The surface this nanobody covers is a set of strands and neighboring loops on a DUF2007 domain-containing protein from unclassified Bacillota, where aromatic side chains lie among charged ones. Every structure and effect described here is a prediction, and none rests on a binding measurement.

Target sequence: MFYCENCYLLNEENTCAFCGSRLTRGPKMDDYCFIGNKCSPWAEMYHGILKDDHIPVIIRQWSPRTAAYTGEVGTRTDFFVPYSELDHARQLEQALMDSSFEQPD

Starting nanobody: QVQLVESGGGLVQPGGSLRLSCAASGSIARIYEMGWYRQAPGEQRESVASMRSYGDTSYADSVKGRFTISRDNAKNTVALQMNSLKPEDTAVYYCHAFRIWGELGAEYWGQGTQVTVSS

Backbone model:
């Protein structure tokens, strides 16, 4: 398992699948890992859940398009957590998805 | 401790093209996002284009189809190809970068390069 410092990603091989950088080390417990993005309202809900569980989290918001008149359109929130919290953050994500997914008819 | 240096600004006629370039130097590990903002006199700074390490891009609607952002993650450089320039594109263009440093998100700004579109 290797860690790409440029992409904040774990890779099984020593070359980052995204940026092509040669990877020389594995992840450290305090390396921040990108765990995906979410749109509203799941972005705000997930962020709150992580903070309530005291998981260190850094977010970065961006939009594929920004309109000068109407502001941000389709805002996405990228989430980064330390490698030490990665499994925990994934469990909380799954719990959010399960609770948001009402049983269909 | 990231320094961003822009180049490529100047005076151009409407319909013309310019290519802006930005290089990051100093402690440049872990730069996740690089991009361009602009500010015209009396206006707020606005996002023009940005690119994340995964290649996802953002463009202001006013420049989409005319401007193209590109990035060399290994060299931590970003460029903005600006085609079909209009007088309303006149502004100071700032290079911008974002990374995680320690346990904080950090943003860095260049000094800016002037782009003037006038006949």
């Amino acid at each position: 398992m290797f860690y790409c410092e440029n992409c904040y990603l774990l890779n099984e091989e020593n070359t980052c699948a995204f940026c092509g950088s040669r990877l020389t080390r594995g992840p450290k417990m305090d390396d921040y890992c990108f765990i995906g993005n979410k749109c509203s309202p799941w972005a705000e809900m997930y962020h709150g859940i992580l903070k309530d569980d005291h998981i260190p989290v850094i977010i970065r918001q961006w939009s594929p398009r920004t309109a000068a008149y109407t502001g941000e359109v389709g805002t996405r929130t990228d989430f980064f957590v330390p490698y030490s919290e990665l499994d925990h953050a994934r469990q909380l994500e799954q719990a959010l998805m399960d609770s948001s997914f009402e049983q269909p008819d | 401790q990231v320094q961003l240096v822009e180049s490529g600004g100047g005076l151009v006629q409407p319909g013309g093209s310019l290519r802006l370039s930005c290089a990051a130097s100093g402690s440049i590990a872990r730069i996740y996002e690089m991009g361009w903002y602009r500010q015209a006199p009396g206006e707020q700074r606005e996002s023009v284009a940005s690119m994340r390490s995964y290649g996802d891009t953002s463009y202001a609607d006013s420049v989409k189809g005319r401007f193209t952002i590109s990035r060399d993650n290994a060299k931590n450089t970003v460029a903005l190809q600006m085609n079909s320039l209009k007088p309303e594109d006149t502004a100071v263009y700032y290079c911008h970068a974002f990374r995680i440093w320690g346990e904080l998100g950090a943003e860095y700004w260049g000094q800016g390069t002037q782009v003037t579109v006038s006949s």

Numbering runs sequentially along each chain, with no antibody scheme. At the start, binder Y32 and I100 both lie against target Y8 and F80, while binder E33 and E107 pair with target R60. The working design, initially this sequence, is the best so far, and each variant is made from it and compared with it.

The first variant carries R to H at position 30 and Y to L at position 32, both in CDR1, and is predicted to bind far more weakly. R30 forms salt bridges with target E5 and D31, which a mostly neutral histidine would struggle to keep. Leucine cannot make the hydrogen bond from binder Y32 to target D78. No reliable pose emerges, so these losses are inferred.

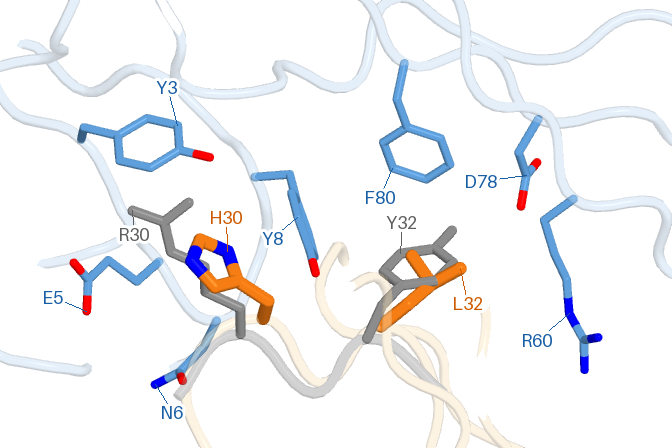
R to H at 30 and Y to L at 32 near target E5, Y8, D78 and F80, with old side chains gray, new ones orange and target residues blue. Dashes in these pictures mark polar contacts in a single prediction; the discussion ignores those that don't recur across predictions.

With E to Y at position 33 (CDR1) and R to Y at position 99 (CDR3), predicted affinity is much lower. The variant's placement is uncertain, but tyrosine lacks the charge that pairs E33 with target R60. R99 only grazes target Y8, making its role harder to judge.

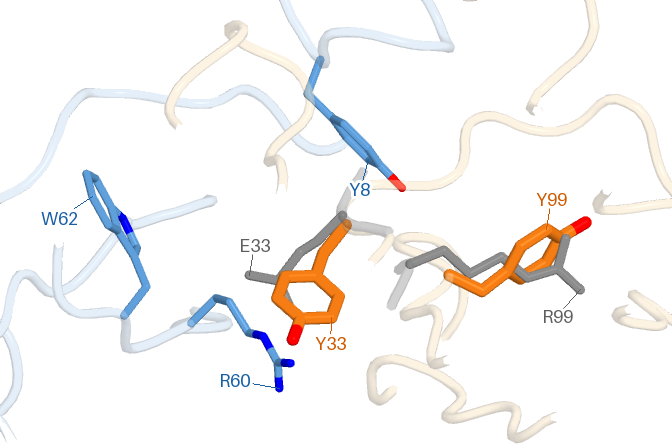
E to Y at 33 and R to Y at 99, overlaid on the working design's pose, with target Y8, R60 and W62.

Two CDR2 mutations, R to Y at position 52 and Y to E at position 59, are predicted to impair binding severely. In the working design, R52 rests on target W62 and Y59 just reaches target P64 and R65. An arginine can lie flat on a tryptophan ring in a way tyrosine may not reproduce, though there is no dependable pose to check.

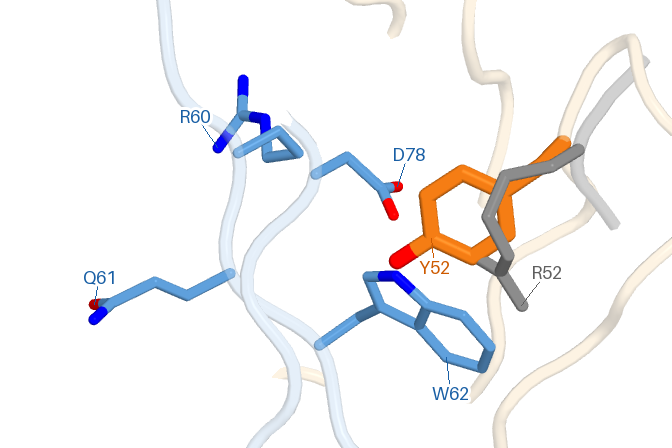
R to Y at 52, with target R60, W62 and D78.

Predicted binding is much weaker for R to S at position 52 with F to H at position 98 (CDR3). Serine is probably too short to reach target W62, and histidine offers a smaller, more polar ring where F98 leans on target R60. Either could explain why the complex is left unresolved.

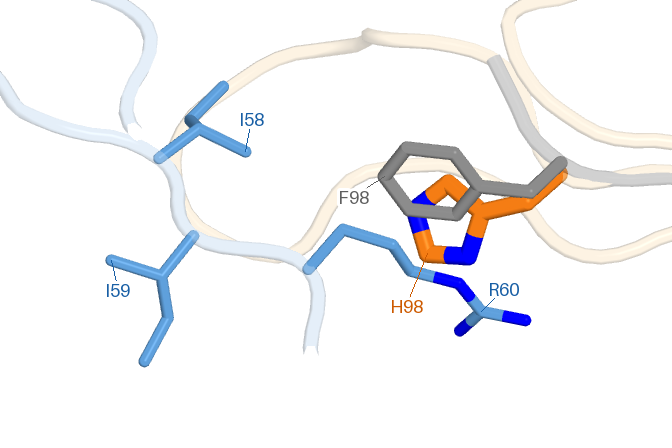
F to H at 98, overlaid on the working design's pose, with target I58, I59 and R60.

A variant with S to V at position 53 and D to F at position 56, both in CDR2, is expected to be a far weaker binder. S53 hydrogen bonds to the backbone of target N6 and sits against target C7, and valine has no hydroxyl for that bond. D56 only brushes target W62, and no trustworthy pose shows where a phenylalanine would go.

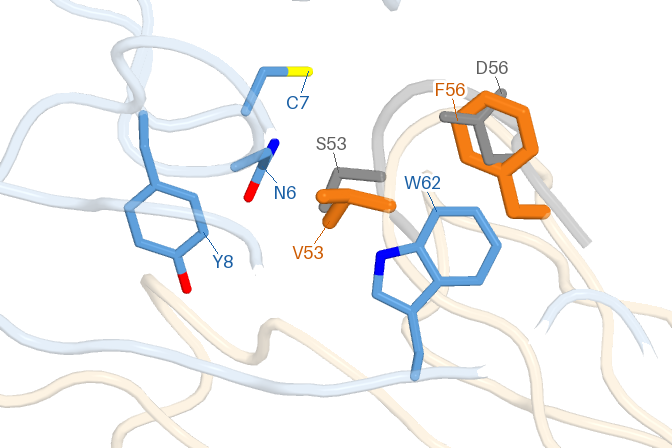
S to V at 53 and D to F at 56, with target N6, C7 and W62.

Combining R to A at position 30 with I to W at position 100 (CDR3) lowers predicted affinity sharply. Alanine gives up the salt bridges of R30. I100 nestles among target Y8, Y32, I58 and F80, where tryptophan may be too large, but the variant cannot be placed with confidence.

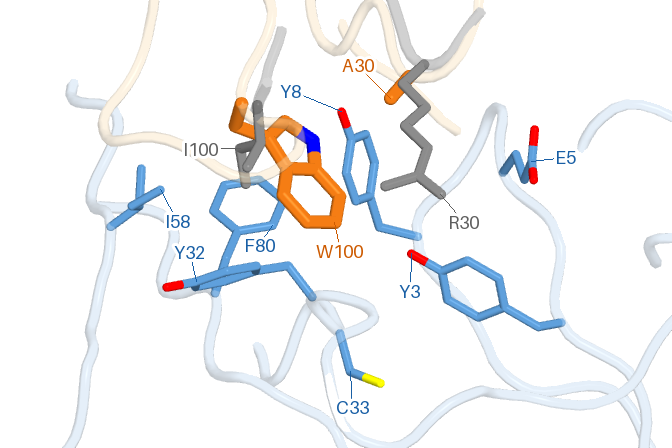
I to W at 100 and R to A at 30, overlaid on the working design's pose, with target E5, Y8, Y32, I58 and F80.

R to K at position 30, together with Y to L at position 32, is predicted to bind much more weakly. Lysine keeps the positive charge that suits target E5 and D31, yet again no reliable pose appears. Suspicion falls on the leucine, shared with the first variant, although lysine may also be a poor substitute for arginine.

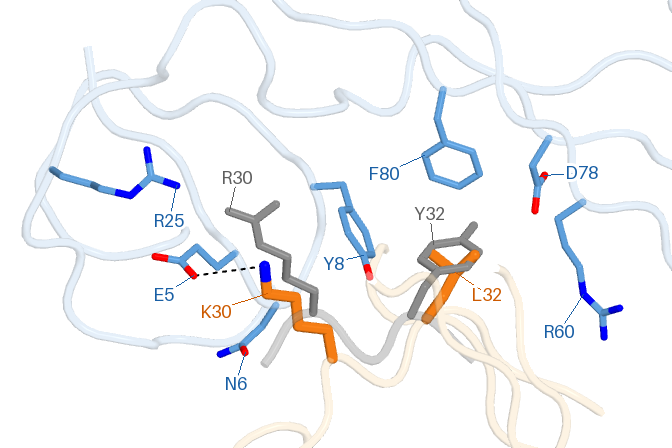
R to K at 30 and Y to L at 32, with target E5, Y8, D78 and F80.

On its own, Y to W at position 32 is predicted to improve binding. Tryptophan keeps the packing on target Y8 and F80 and the hydrogen bond to D78, and also reaches target C7 and F34. The broader ring, still able to donate a hydrogen bond, appears to outweigh the loss of the salt bridge between binder R30 and target E5. This becomes the working design.

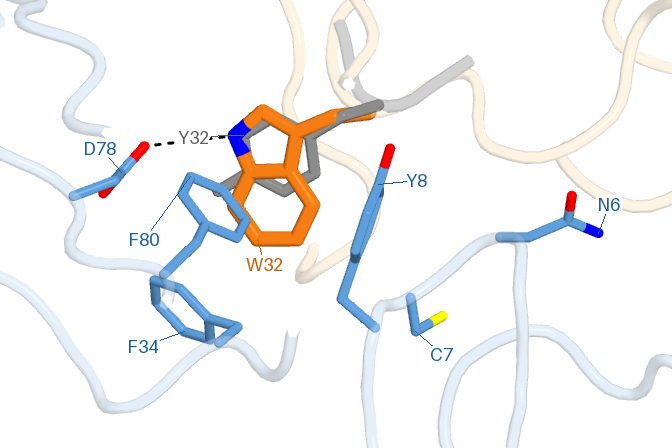
Y to W at 32, with target C7, Y8, F34, D78 and F80.

Adding Y to F at position 54 and S to Y at position 58, both in CDR2, gives stronger predicted binding. F54 stays on target F18 and F34 and trades L9 for C7, a largely nonpolar setting that seems not to need a hydroxyl. S58 touches target P64 and hydrogen bonds to the S63 backbone, whereas Y58 lays its ring against target W62 and R76.

The pose also shifts. Binder R30 regains its salt bridge to target E5 but stops packing on Y8, framework Y37 gains a hydrogen bond to target R60, and binder R52 and D56 come off target W62. The credit cannot be divided between the two mutations, and both enter the working design.

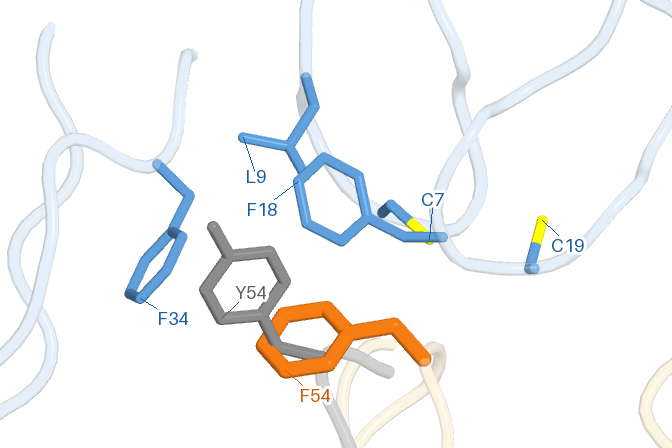
Y to F at 54, with target C7, L9, F18 and F34.

W to L at position 32 with Y to I at position 59 is predicted to impair binding greatly. Y59 makes only glancing contact with target W62 and P64, while W32 is thoroughly engaged. As in the earlier variants with leucine at 32, no convincing pose is found, which suggests that this site needs a ring, a donor for target D78, or both.

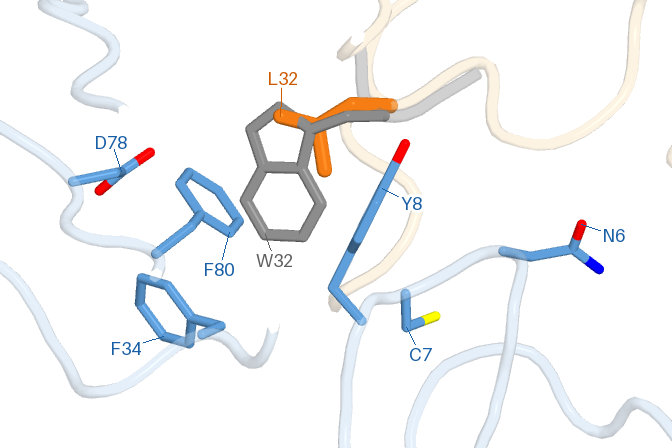
W to L at 32, with target C7, Y8, F34, D78 and F80.

Predicted affinity is far lower with W to Y at position 32 and R to Y at position 52. In the current pose R52 forms a salt bridge with target D78, which tyrosine cannot supply. The variant has no settled pose, but since tyrosine at 32 is accommodated in the starting design, position 52 is the likelier cause.

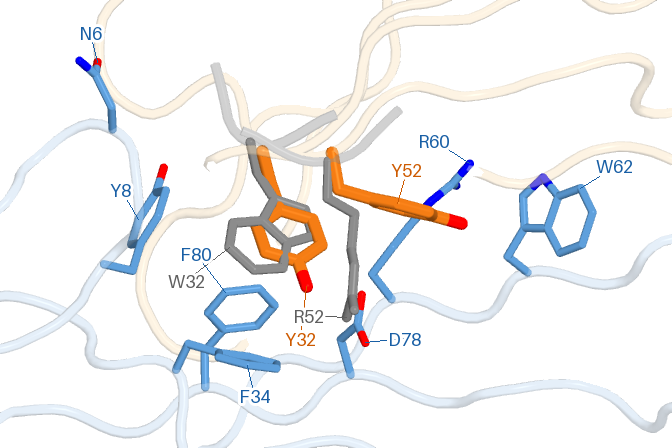
W to Y at 32 and R to Y at 52, overlaid on the working design's pose, with target Y8, W62, D78 and F80.

The CDR3 pair R to N at position 99 and E to D at position 103 is predicted to bind more weakly. N99 grazes target Y8 just as R99 does. E103 lightly touches target Y32 and I58, and the shorter D103 settles against target Y32. These contacts do not explain the decline.

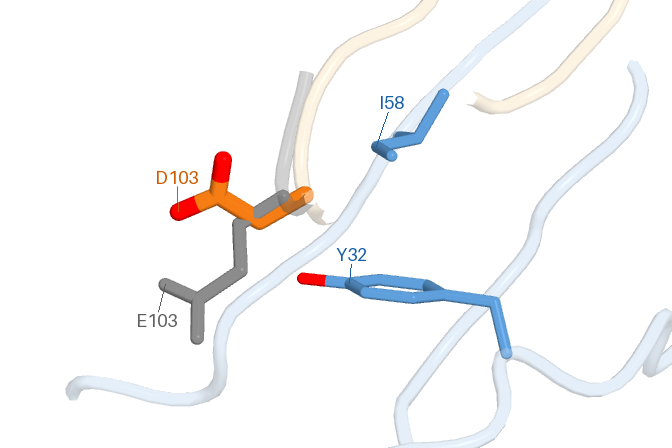
E to D at 103, with target Y32 and I58.

With R to I at position 30 and W to Y at position 32, the nanobody is expected to be a weaker binder. I30 loses the salt bridge to target E5 and lies against N6 and C19, and its backbone hydrogen bond moves from target Y8 to N6. Binder Y32 keeps the bond to target D78 but misses F34, and binder S53 lifts off target C7. The lost charge pair is a plausible cost, though it is not tested alone.

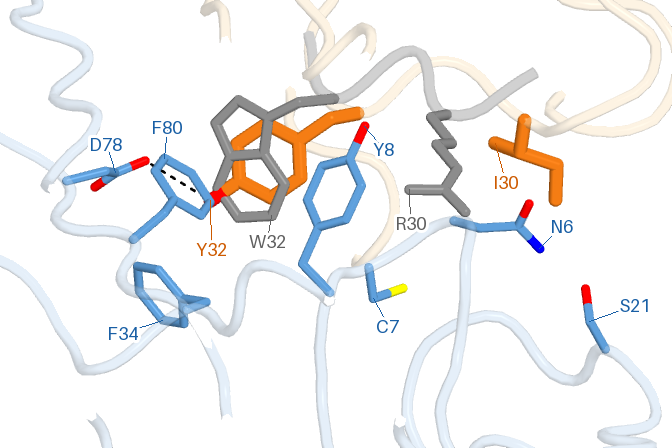
W to Y at 32 and R to I at 30, with target N6, C7, Y8, F34, D78 and F80.

Predicted binding is much weaker after S to I at position 50 (CDR2) and I to L at position 100. L100 keeps isoleucine's contacts, and I50 presses on target W62, which serine only skims. Elsewhere, binder R30 returns to target Y8, but binder Y37 loses its bond to target R60 and F54 leaves target C7. Extra bulk at 50 or altered branching at 100 may unsettle the fit.

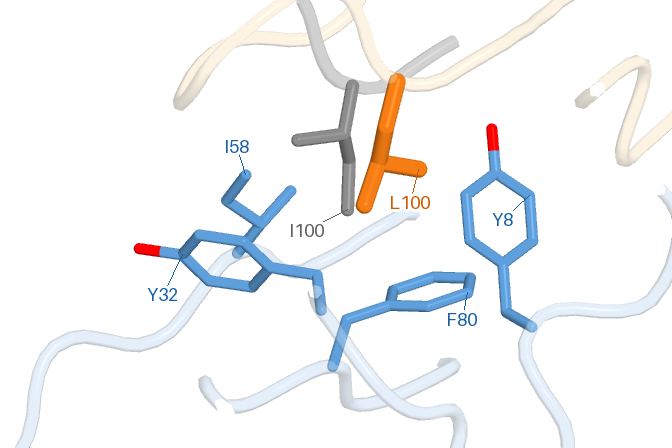
I to L at 100, with target Y8, Y32, I58 and F80.

The single CDR3 mutation G to I at position 105 is predicted to bind far more weakly. Isoleucine packs against target I58, which glycine scarcely meets, but the pose moves. Binder R30 gains a backbone hydrogen bond with target E5 and R52 meets target W62, while binder W32, S47 and Y58 lose their packing on target C7, W62 and R76, respectively. Glycine's small size or backbone freedom probably lets the nanobody seat properly.

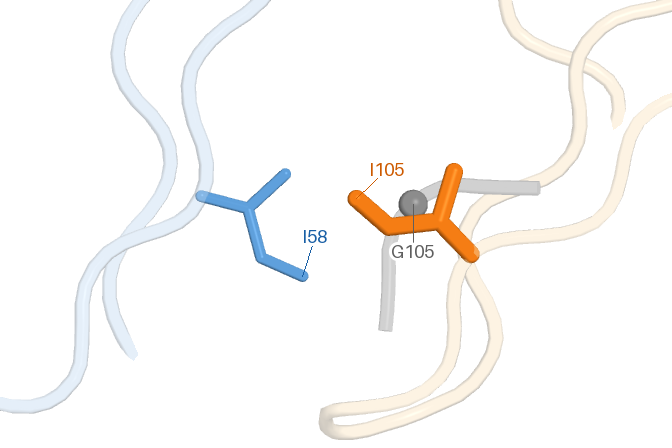
G to I at 105, with target I58.

Y to K at position 58 with G to S at position 102 (CDR3) gives much lower predicted affinity. K58 still touches target W62 but loses R76, whose positive charge may repel it. S102 gives up glycine's faint contact with target Y32 and might also constrain the loop. Binder S47 gains a contact with target P64, apparently too little to compensate.

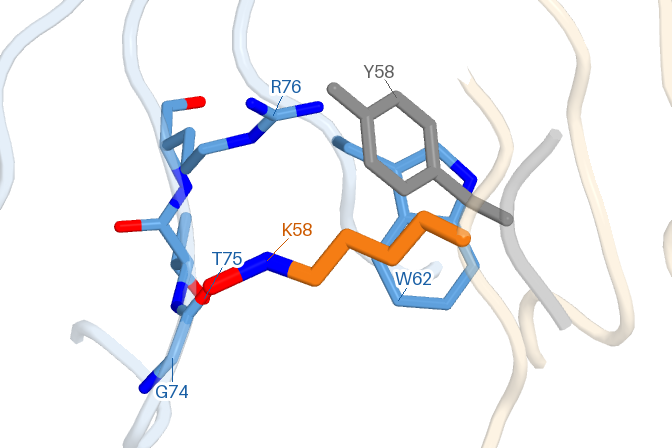
Y to K at 58, with target W62 and R76.

R to F at position 52 and E to K at position 107 (CDR3) are together predicted to impair binding severely. Phenylalanine cannot keep the salt bridge to target D78, and lysine puts a positive charge where E107 pairs with target R60. Both are plausible causes, with no credible pose to distinguish them.

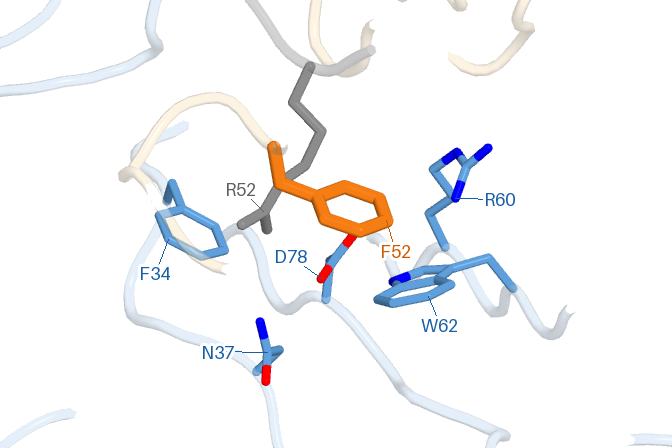
R to F at 52, with target F34, R60, W62 and D78.

A variant with W to Y at position 32 and E to D at position 103 is predicted to bind more tightly. Tyrosine gives up target C7 and F34 but holds Y8, F80 and the hydrogen bond to D78. D103 rests on target Y32, and binder S50 now packs on target W62. The contacts explain the gain only partly, and neither mutation is tested alone in this background. Both appear earlier in variants with weaker predicted binding, which suggests that their partners, such as I30 and N99, carry the cost there, or that the two work best together. Both are carried forward.

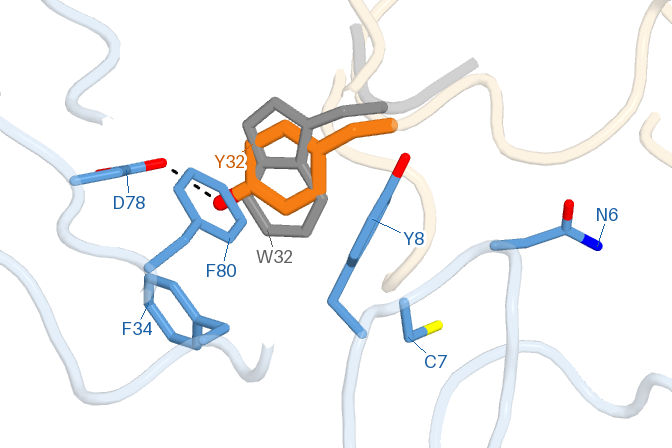
W to Y at 32, with target C7, Y8, F34, D78 and F80.

This working design is the best overall, with a confidently modelled interface and far stronger predicted binding than the start. It differs from the start by Y to F at position 54, S to Y at position 58 and E to D at position 103.

Final nanobody: QVQLVESGGGLVQPGGSLRLSCAASGSIARIYEMGWYRQAPGEQRESVASMRSFGDTYYADSVKGRFTISRDNAKNTVALQMNSLKPEDTAVYYCHAFRIWGDLGAEYWGQGTQVTVSS

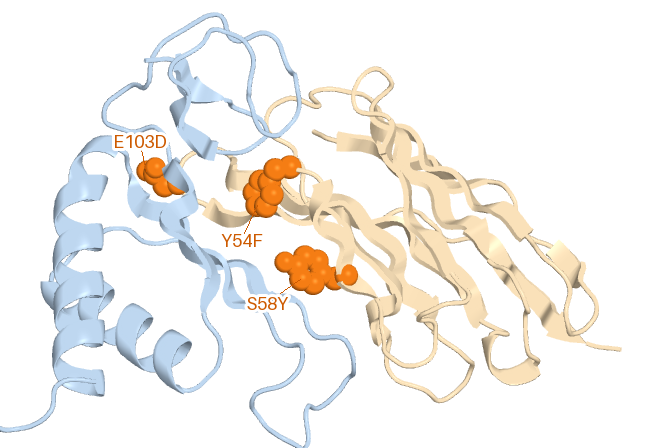
The whole final complex, with the target pale blue, the binder pale orange and the side chains that differ from the start as orange spheres.

Against this target, the predictions favor an aromatic hydrogen bond donor, tyrosine or tryptophan, at binder position 32, covering target Y8 and F80 and bonding to D78. They favor isoleucine at 100 among target Y8, Y32, I58 and F80, phenylalanine at 54 against target F18 and F34, tyrosine at 58 against target W62 and R76, and, in the final context, aspartate at 103 on target Y32.

The favored designs also match the target's charges. Binder R30 pairs with target E5 and R52 with target D78, while binder E33 and E107 pair with target R60, supported by Y37 and F98. Small binder serines fill the close approaches, with S47 and S50 at target W62 and S53 at the backbone of target N6.

The predictions argue against leucine at 32, replacing the residues that form those salt bridges, lysine at 58 or 107 near the target's arginines, and added bulk at 50, 100 or 105. Of these warnings, only the one against isoleucine at 105 comes from a mutation tested alone, and the rest are inferred from pairs.